Stepwise changes to an antibody Fv against a HicA family toxin

The target was a bacterial type II toxin-antitoxin system HicA family toxin, with this sequence: MTRLPSPTGEEIIKALSKIGFQPVSQRGSHVKLRHVDGRTTIVPIHKGESIGKGLTAKILRDVDISKEEFLLLLSQ

The starting Fv, numbered sequentially along each chain, was: VH: QVQLVQSGAEVAKPGTSVKLSCKASGYTFTDYFMQWVKQRPGQGLEWIGTIYPKSGKAGYAQKFQGKATLTADKSSKTVYMHLSSLASEDSAVYYCARGSSRGYFPILYWGQGTSVTVSS VL: DIVMTQSHLSMSTSLGDPVSITCKASQDIYKFLAWYQQKPGQSPRRLIYSADTRDIGVPDRFTGSGAGTDFTFTISSVQAEDLAVYYCQQYYFFPNTFGGGTKLEIK

Predicted complex (target, then binder):
Amino acid sequence: MTRLPSPTGEEIIKALSKIGFQPVSQRGSHVKLRHVDGRTTIVPIHKGESIGKGLTAKILRDVDISKEEFLLLLSQ
Amino acid sequence: QVQLVQSGAEVAKPGTSVKLSCKASGYTFTDYFMQWVKQRPGQGLEWIGTIYPKSGKAGYAQKFQGKATLTADKSSKTVYMHLSSLASEDSAVYYCARGSSRGYFPILYWGQGTSVTVSS
Amino acid sequence: DIVMTQSHLSMSTSLGDPVSITCKASQDIYKFLAWYQQKPGQSPRRLIYSADTRDIGVPDRFTGSGAGTDFTFTISSVQAEDLAVYYCQQYYFFPNTFGGGTKLEIK
């Protein structure tokens, strides 16, 4: 069973960019990501701070990818 | 090797439309976004928009919303850009382009450009 | 849209001298910045991505630095073939906007 990692917001944005999500707006530390197919999510960015497992899981649900796929994107 | 081959030069009258093409080879066409860039004579580069051929979905810079329409034909591995209601400011070289990796990675591969001249 | 400002439209330098070209983003784009070189009659060529990473085959004299809103592209010793227009481009926020370009001229 693969454990969900605790990446930073910047690492999440970089990983999701590889499958076509890109920032479209930002309010304070909260970045809205959008795919051209209409999927969206919100990622907080605080320099050097990890995103909690609950929020990471929500982000993965929003973008509709598996934990395993996400781990591959992070390692690339 | 990655190649992007664009259609030939176009001369068109104001108020008409033109459809430019960009044929891709050397990679899995459906896995990469195709981007388009405009450059007016003696001017800088302007980003137009992008299309994801797998889904056929496209996104545009606000300036080009309604002006440019991107479509993809998976069978011919070709992306098309339709420019409508042509005016003198649409006279430019138009590039198709692809990043070095999947997603919105910045452009590495450029087509040779297609010149569009709108003359009255 | 994010405005990318290259404050100099052109710069003149002598062969062998260093030159630096600046680029300022209207919002924090972290390190999501690329530098392109365009020679007359040619398509642009990417030299730098992620603010400071050279593409394969790009000579060591080309370097990039910066993060956030302020970015610099440096040629440590200008050569004749470096006569070109240089563009920055941010790719953090959609749409991926270019700077206005800086033309490098050799005295």

All structures and outcomes below were computed, with effects judged by a predicted interface score and never checked by experiment.

Trial 1. The first change was heavy Y52N, in CDR-H2, where Tyr52 lay against target His35. The variant scored far below the starting design, which remained the parent. No reliable binding arrangement was predicted. A short, polar amide was probably a poor substitute for the ring's hydrophobic surface.

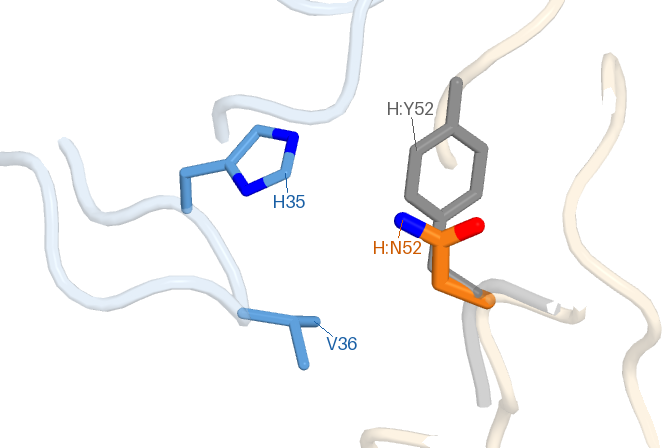
Heavy Y52N near target His35 and Val36, with the old side chain gray, the new one orange and target residues blue. Only one of the repeated predictions is pictured each time, with dashes for its possible hydrogen bonds; a bond that most other predictions lack is treated as absent in the text.

Trial 2. Light F93I altered a CDR-L3 residue whose ring rested on target Pro23, Ser25 and Gln26. It ranked much worse than the parent and was dropped. The model could not place this variant with confidence. Isoleucine is also hydrophobic, but its branched shape may not have covered the target strand as a flat ring did.

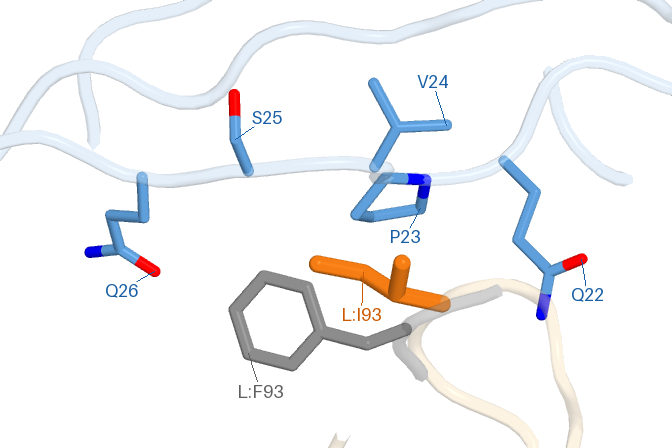
Light F93I laid onto the parent's pose, with target Gln22 through Gln26.

Trial 3. Heavy Y52L replaced the tyrosine that leaned on target His35. This design scored above the parent and became the new parent. Leu52 only grazed target His35 and Val36, so added contact did not explain the gain. Given the asparagine result, the site perhaps preferred nonpolar character without needing a bulky ring.

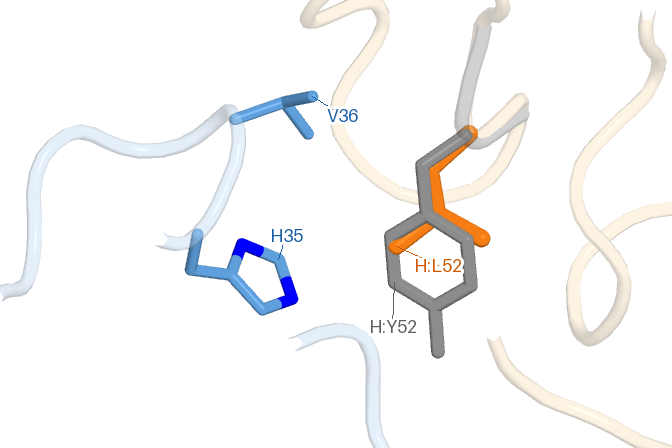
Heavy Y52L beside target His35 and Val36.

Trial 4. In CDR-L3, light Y92L changed a tyrosine that packed against target Ile13 and Pro23 and hydrogen-bonded through its backbone to target Gln22. By the score, the variant was far inferior, and Tyr92 stayed. Its position on the target was uncertain. Leucine probably lacked the reach and flat face to span the two nonpolar residues.

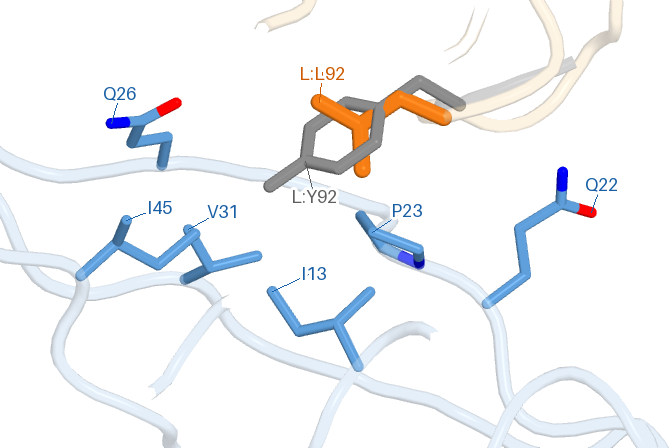
Light Y92L among target Ile13, Gln22, Pro23, Gln26, Val31 and Ile45.

Trial 5. Heavy F33K put a lysine in CDR-H1, where Phe33 covered target Gly20 and Val36. The design ranked far worse and was discarded. No dependable complex emerged. Glycine and valine offer no charged partner, so burying a lysine against them was likely costly.

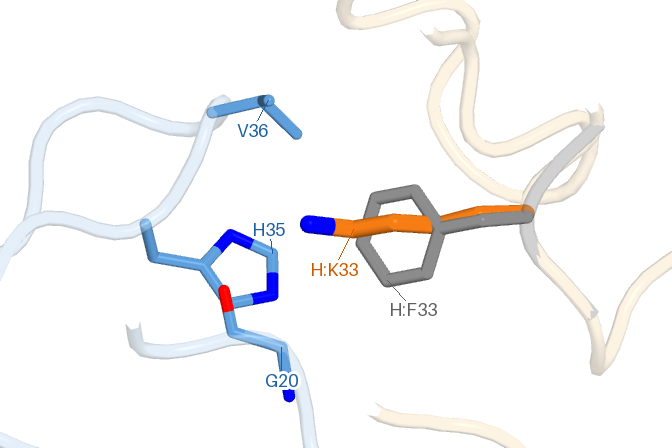
Heavy F33K laid onto the parent's pose, near target Gly20, His35 and Val36.

Trial 6. Heavy L52Q exchanged the leucine that brushed target His35 and Val36 for glutamine. It scored below the parent, so Leu52 was retained. Gln52 made faint contact with the same residues and with target Ile19. Since the contacts were so similar, polarity seemed the likelier cause, consistent with the earlier amide at this position.

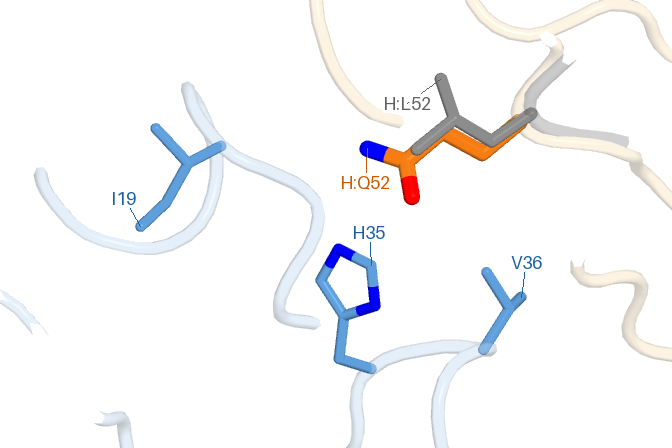
Heavy L52Q with target Ile19, His35 and Val36.

Trial 7. Heavy T50D changed a CDR-H2 threonine that was just within reach of target Val36. The score put this variant far below the parent, and it was set aside. The prediction did not settle on a trustworthy arrangement. A carboxylate beside valine would probably lose water without finding a partner, suggesting that even a marginal contact can restrict the chemistry allowed.

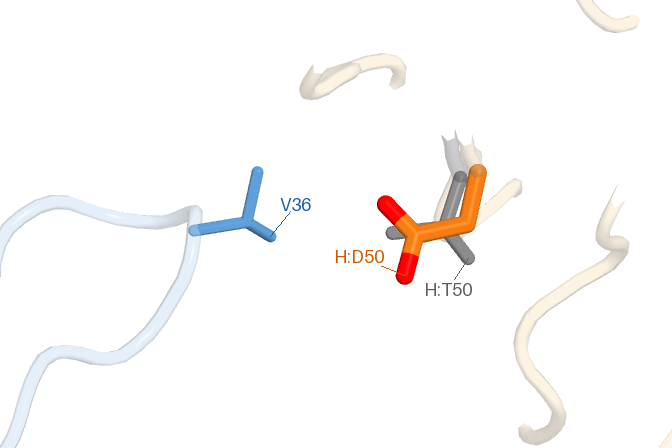
Heavy T50D next to target Val36.

Trial 8. In CDR-H3, heavy G103R added a long, charged side chain where glycine skimmed target Ser17, Lys18, Ile19 and Gly20. The result ranked much worse, leaving the parent unchanged. The variant could not be docked reliably. Arginine may have crowded this close approach, and its charge may also have been unwelcome near target Lys18.

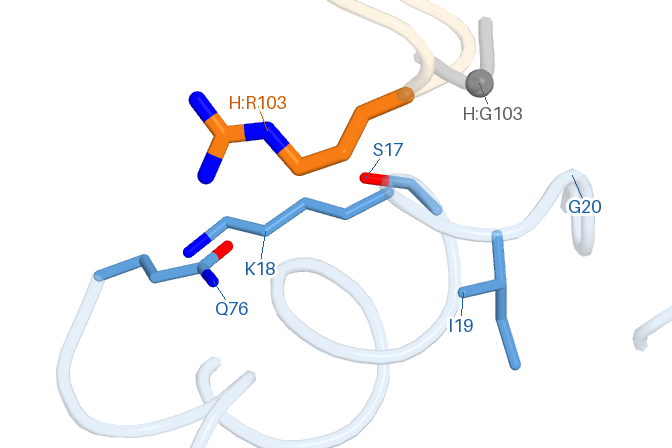
Heavy G103R laid onto the parent's pose, with target Ser17, Lys18, Ile19, Gly20 and Gln76.

Trial 9. Heavy R102D reversed the charge of a CDR-H3 residue that lightly touched target Ser17 and Lys18. It was inferior by the score and was not kept. Asp102 had only a glancing contact with target Lys18, with no salt bridge. Heavy Phe105 gained packing against target Gly20, Phe21 and Gln22, while heavy Tyr104 lost its packing on Gln22. The loop apparently rearranged, though these contacts did not clearly explain the decline.

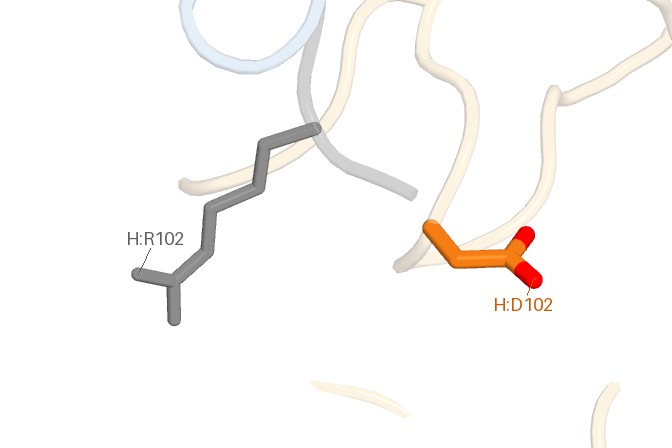
Heavy R102D with the old binder laid onto the new pose, where no target residue is close enough to be drawn.

Trial 10. Heavy F33L substituted leucine for the ring over target Gly20 and Val36. The variant ranked better and took over as the parent, carrying Y52L with it. Leu33 touched both residues only lightly. Heavy Ser101 gained a hydrogen bond to the backbone of target Lys18, and heavy Lys57 lost its packing on target Val36. Light Phe93 gained target Val24 and gave up Gln26. A smaller side chain that, unlike lysine, stayed nonpolar may have let the surrounding loops seat more favorably.

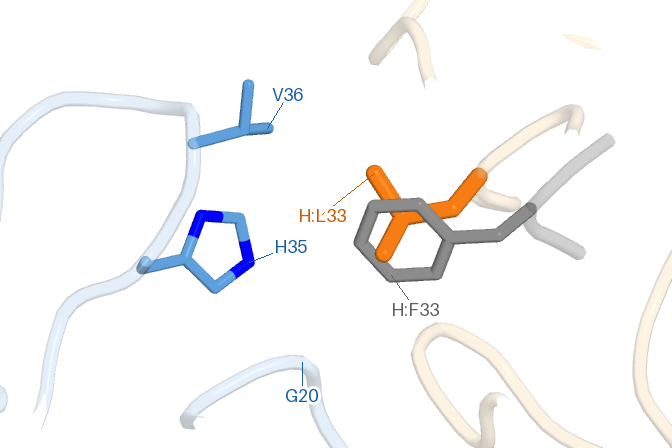
Heavy F33L near target Gly20, His35 and Val36.

Trial 11. Light F93L replaced the ring that now lay along target Pro23, Val24 and Ser25. This design scored far below the parent, and Phe93 stayed. Leu93 kept target Pro23 and Val24 but no longer packed on Ser25. Neighboring light Tyr92 lost its backbone hydrogen bond to target Gln22 and formed a hydrogen bond with Gln26. Together with the isoleucine result, this suggested that the ring both covered the strand and helped hold CDR-L3 in register.

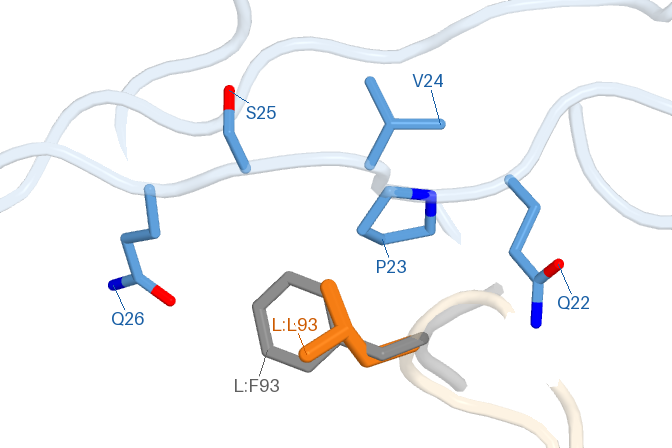
Light F93L along target Gln22 through Gln26.

Trial 12. Light Y92L was tried again, now alongside heavy Leu33. Tyr92 still sat against target Ile13 and Pro23, with its backbone bonded to Gln22. The variant was far inferior by the score and was dropped. Once more the model found no convincing placement, so the heavy-chain change had apparently not eased the need for a ring here.

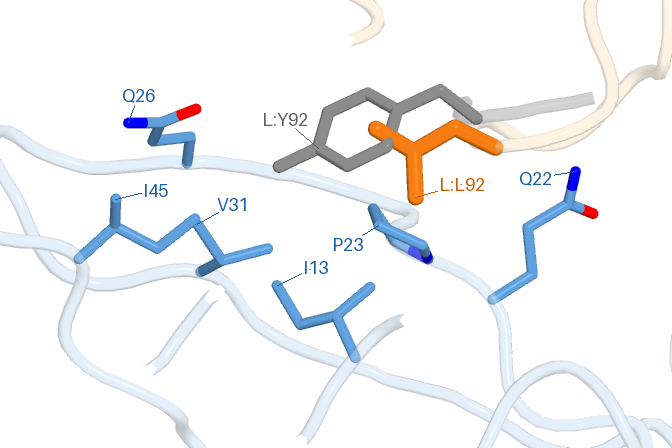
Light Y92L laid onto the parent's pose, with target Ile13, Gln22, Pro23, Gln26, Val31 and Ile45.

Trial 13. Light Y92F removed only the hydroxyl from the tyrosine that contacted target Ile13, Pro23 and Gln22. It ranked worse, and the parent stood. Phe92 kept target Ile13 and Pro23 and added Val31 and Ile45, but the backbone hydrogen bond to Gln22 disappeared. Light Phe93 also traded target Val24 for Gln26. The ring probably accounted for the milder loss than with leucine. The missing bond had not involved the hydroxyl, so that group may have mattered indirectly, by positioning the residue.

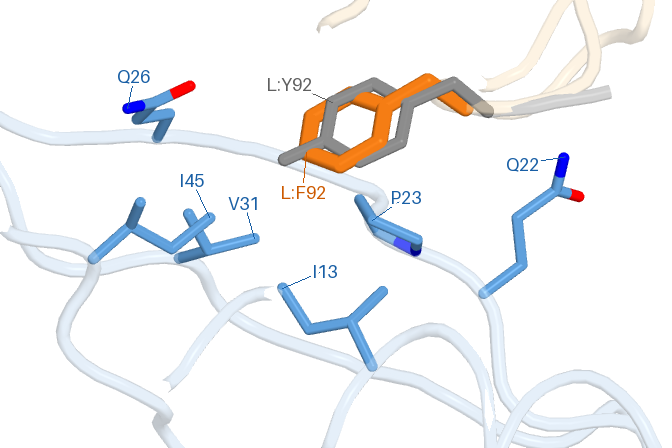
Light Y92F among target Ile13, Gln22, Pro23, Gln26, Val31 and Ile45.

Trial 14. Light F94S shortened a CDR-L3 residue that packed against target Gln22 and shared a backbone-to-backbone hydrogen bond with Pro23. The design scored below the parent and was not carried forward. Ser94 retained only slight contact with those residues, and the Fv shifted on the target. Serine has the same backbone bonding groups, so the ring had probably been holding them in place.

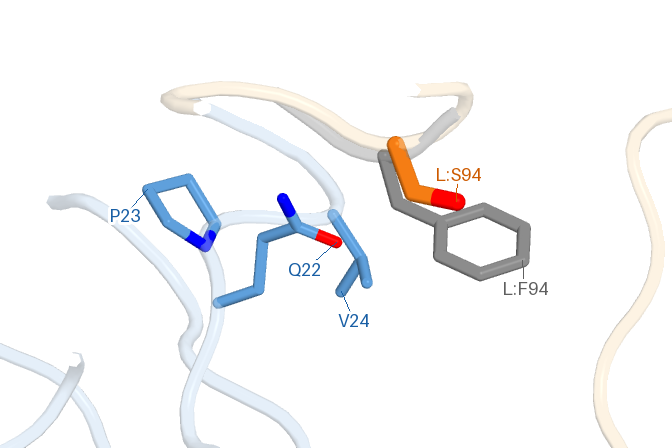
Light F94S beside target Gln22, Pro23 and Val24.

Trial 15. Heavy G103T introduced a branched side chain at a glycine whose backbone now hydrogen-bonded to that of target Lys18. The variant ranked far worse, so Gly103 remained. Thr103 packed against target Ile19, but its backbone bond was gone, as was the bond from heavy Ser101 to target Lys18. With arginine also scoring poorly, the position seemed to need glycine's small size or backbone freedom.

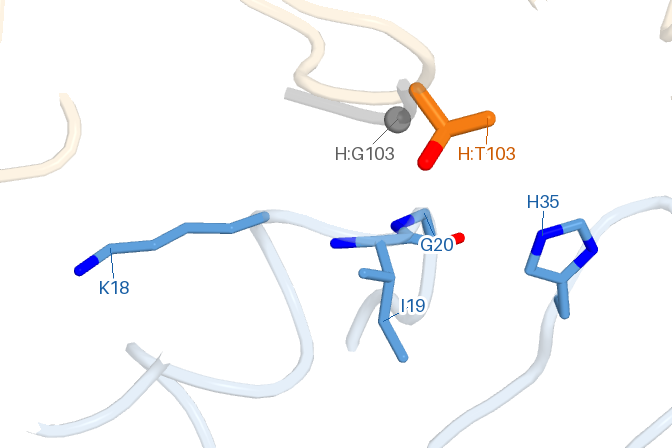
Heavy G103T with target Lys18, Ile19, Gly20 and His35.

Trial 16. Heavy R102P placed proline where the arginine grazed target Lys18 and Ile19. This design was superior by the score and replaced the parent. Pro102 had no consistent contact with the target. However, heavy Gly103 formed a backbone-to-backbone hydrogen bond with target Gly20, and heavy Leu33 packed against target Val36, while heavy Ser101 lost its bond to target Lys18. Proline probably steered CDR-H3 into a better-fitting shape. Removing the positive charge was unlikely to be the whole reason, since aspartate had also done that.

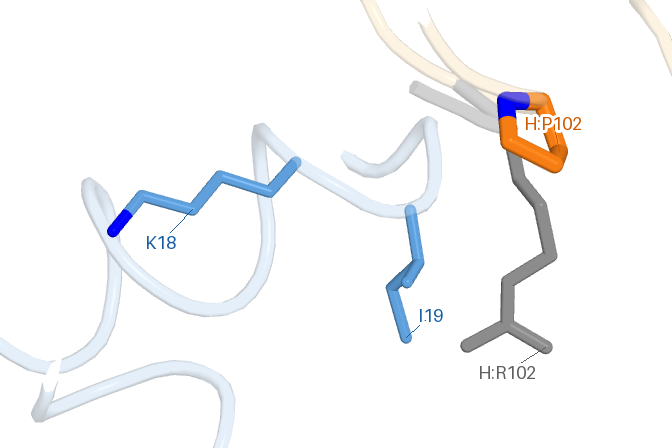
Heavy R102P near target Lys18 and Ile19.

The best design combined heavy F33L, Y52L and R102P with an unchanged light chain. It scored far above the start, and its interface was predicted with confidence. Its sequence was: VH: QVQLVQSGAEVAKPGTSVKLSCKASGYTFTDYLMQWVKQRPGQGLEWIGTILPKSGKAGYAQKFQGKATLTADKSSKTVYMHLSSLASEDSAVYYCARGSSPGYFPILYWGQGTSVTVSS VL: DIVMTQSHLSMSTSLGDPVSITCKASQDIYKFLAWYQQKPGQSPRRLIYSADTRDIGVPDRFTGSGAGTDFTFTISSVQAEDLAVYYCQQYYFFPNTFGGGTKLEIK

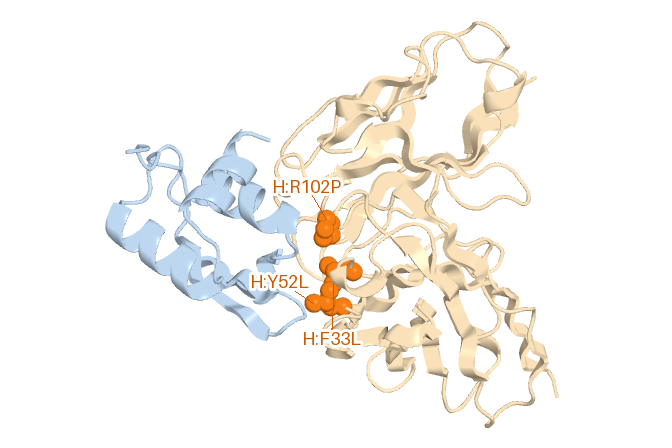
The whole final complex, with the target pale blue, the binder pale orange and the side chains that differ from the start as orange spheres.

The predictions favored an interface anchored by CDR-L3 on the target strand from Gln22 to Ser25. In the final model, target Gln22 hydrogen-bonded to light Asn96 and to the backbones of light Tyr91 and Tyr92, while target Pro23 paired with the backbone of light Phe94. Tyrosine was preferred at light 92 and phenylalanine at light 93 and 94, and every replacement tried there scored lower. Light Tyr30 and Phe32 added packing on target Glu10 and Lys14, and heavy Lys57 engaged target Asp37, though none of these was varied.

On the heavy chain, the predictions favored modest, uncharged side chains around target His35 and Val36: leucine at 33 and 52, and the original threonine at 50. In CDR-H3 they favored Pro102 followed by Gly103, whose backbone bonded to target Gly20, with heavy Phe105 against target Gly20 and Gln22. For stronger predicted binding, the things to avoid were charge at heavy 33 or 50, amides at heavy 52, aspartate at heavy 102, added bulk at heavy 103, and the loss of an aromatic ring from light 92 through 94.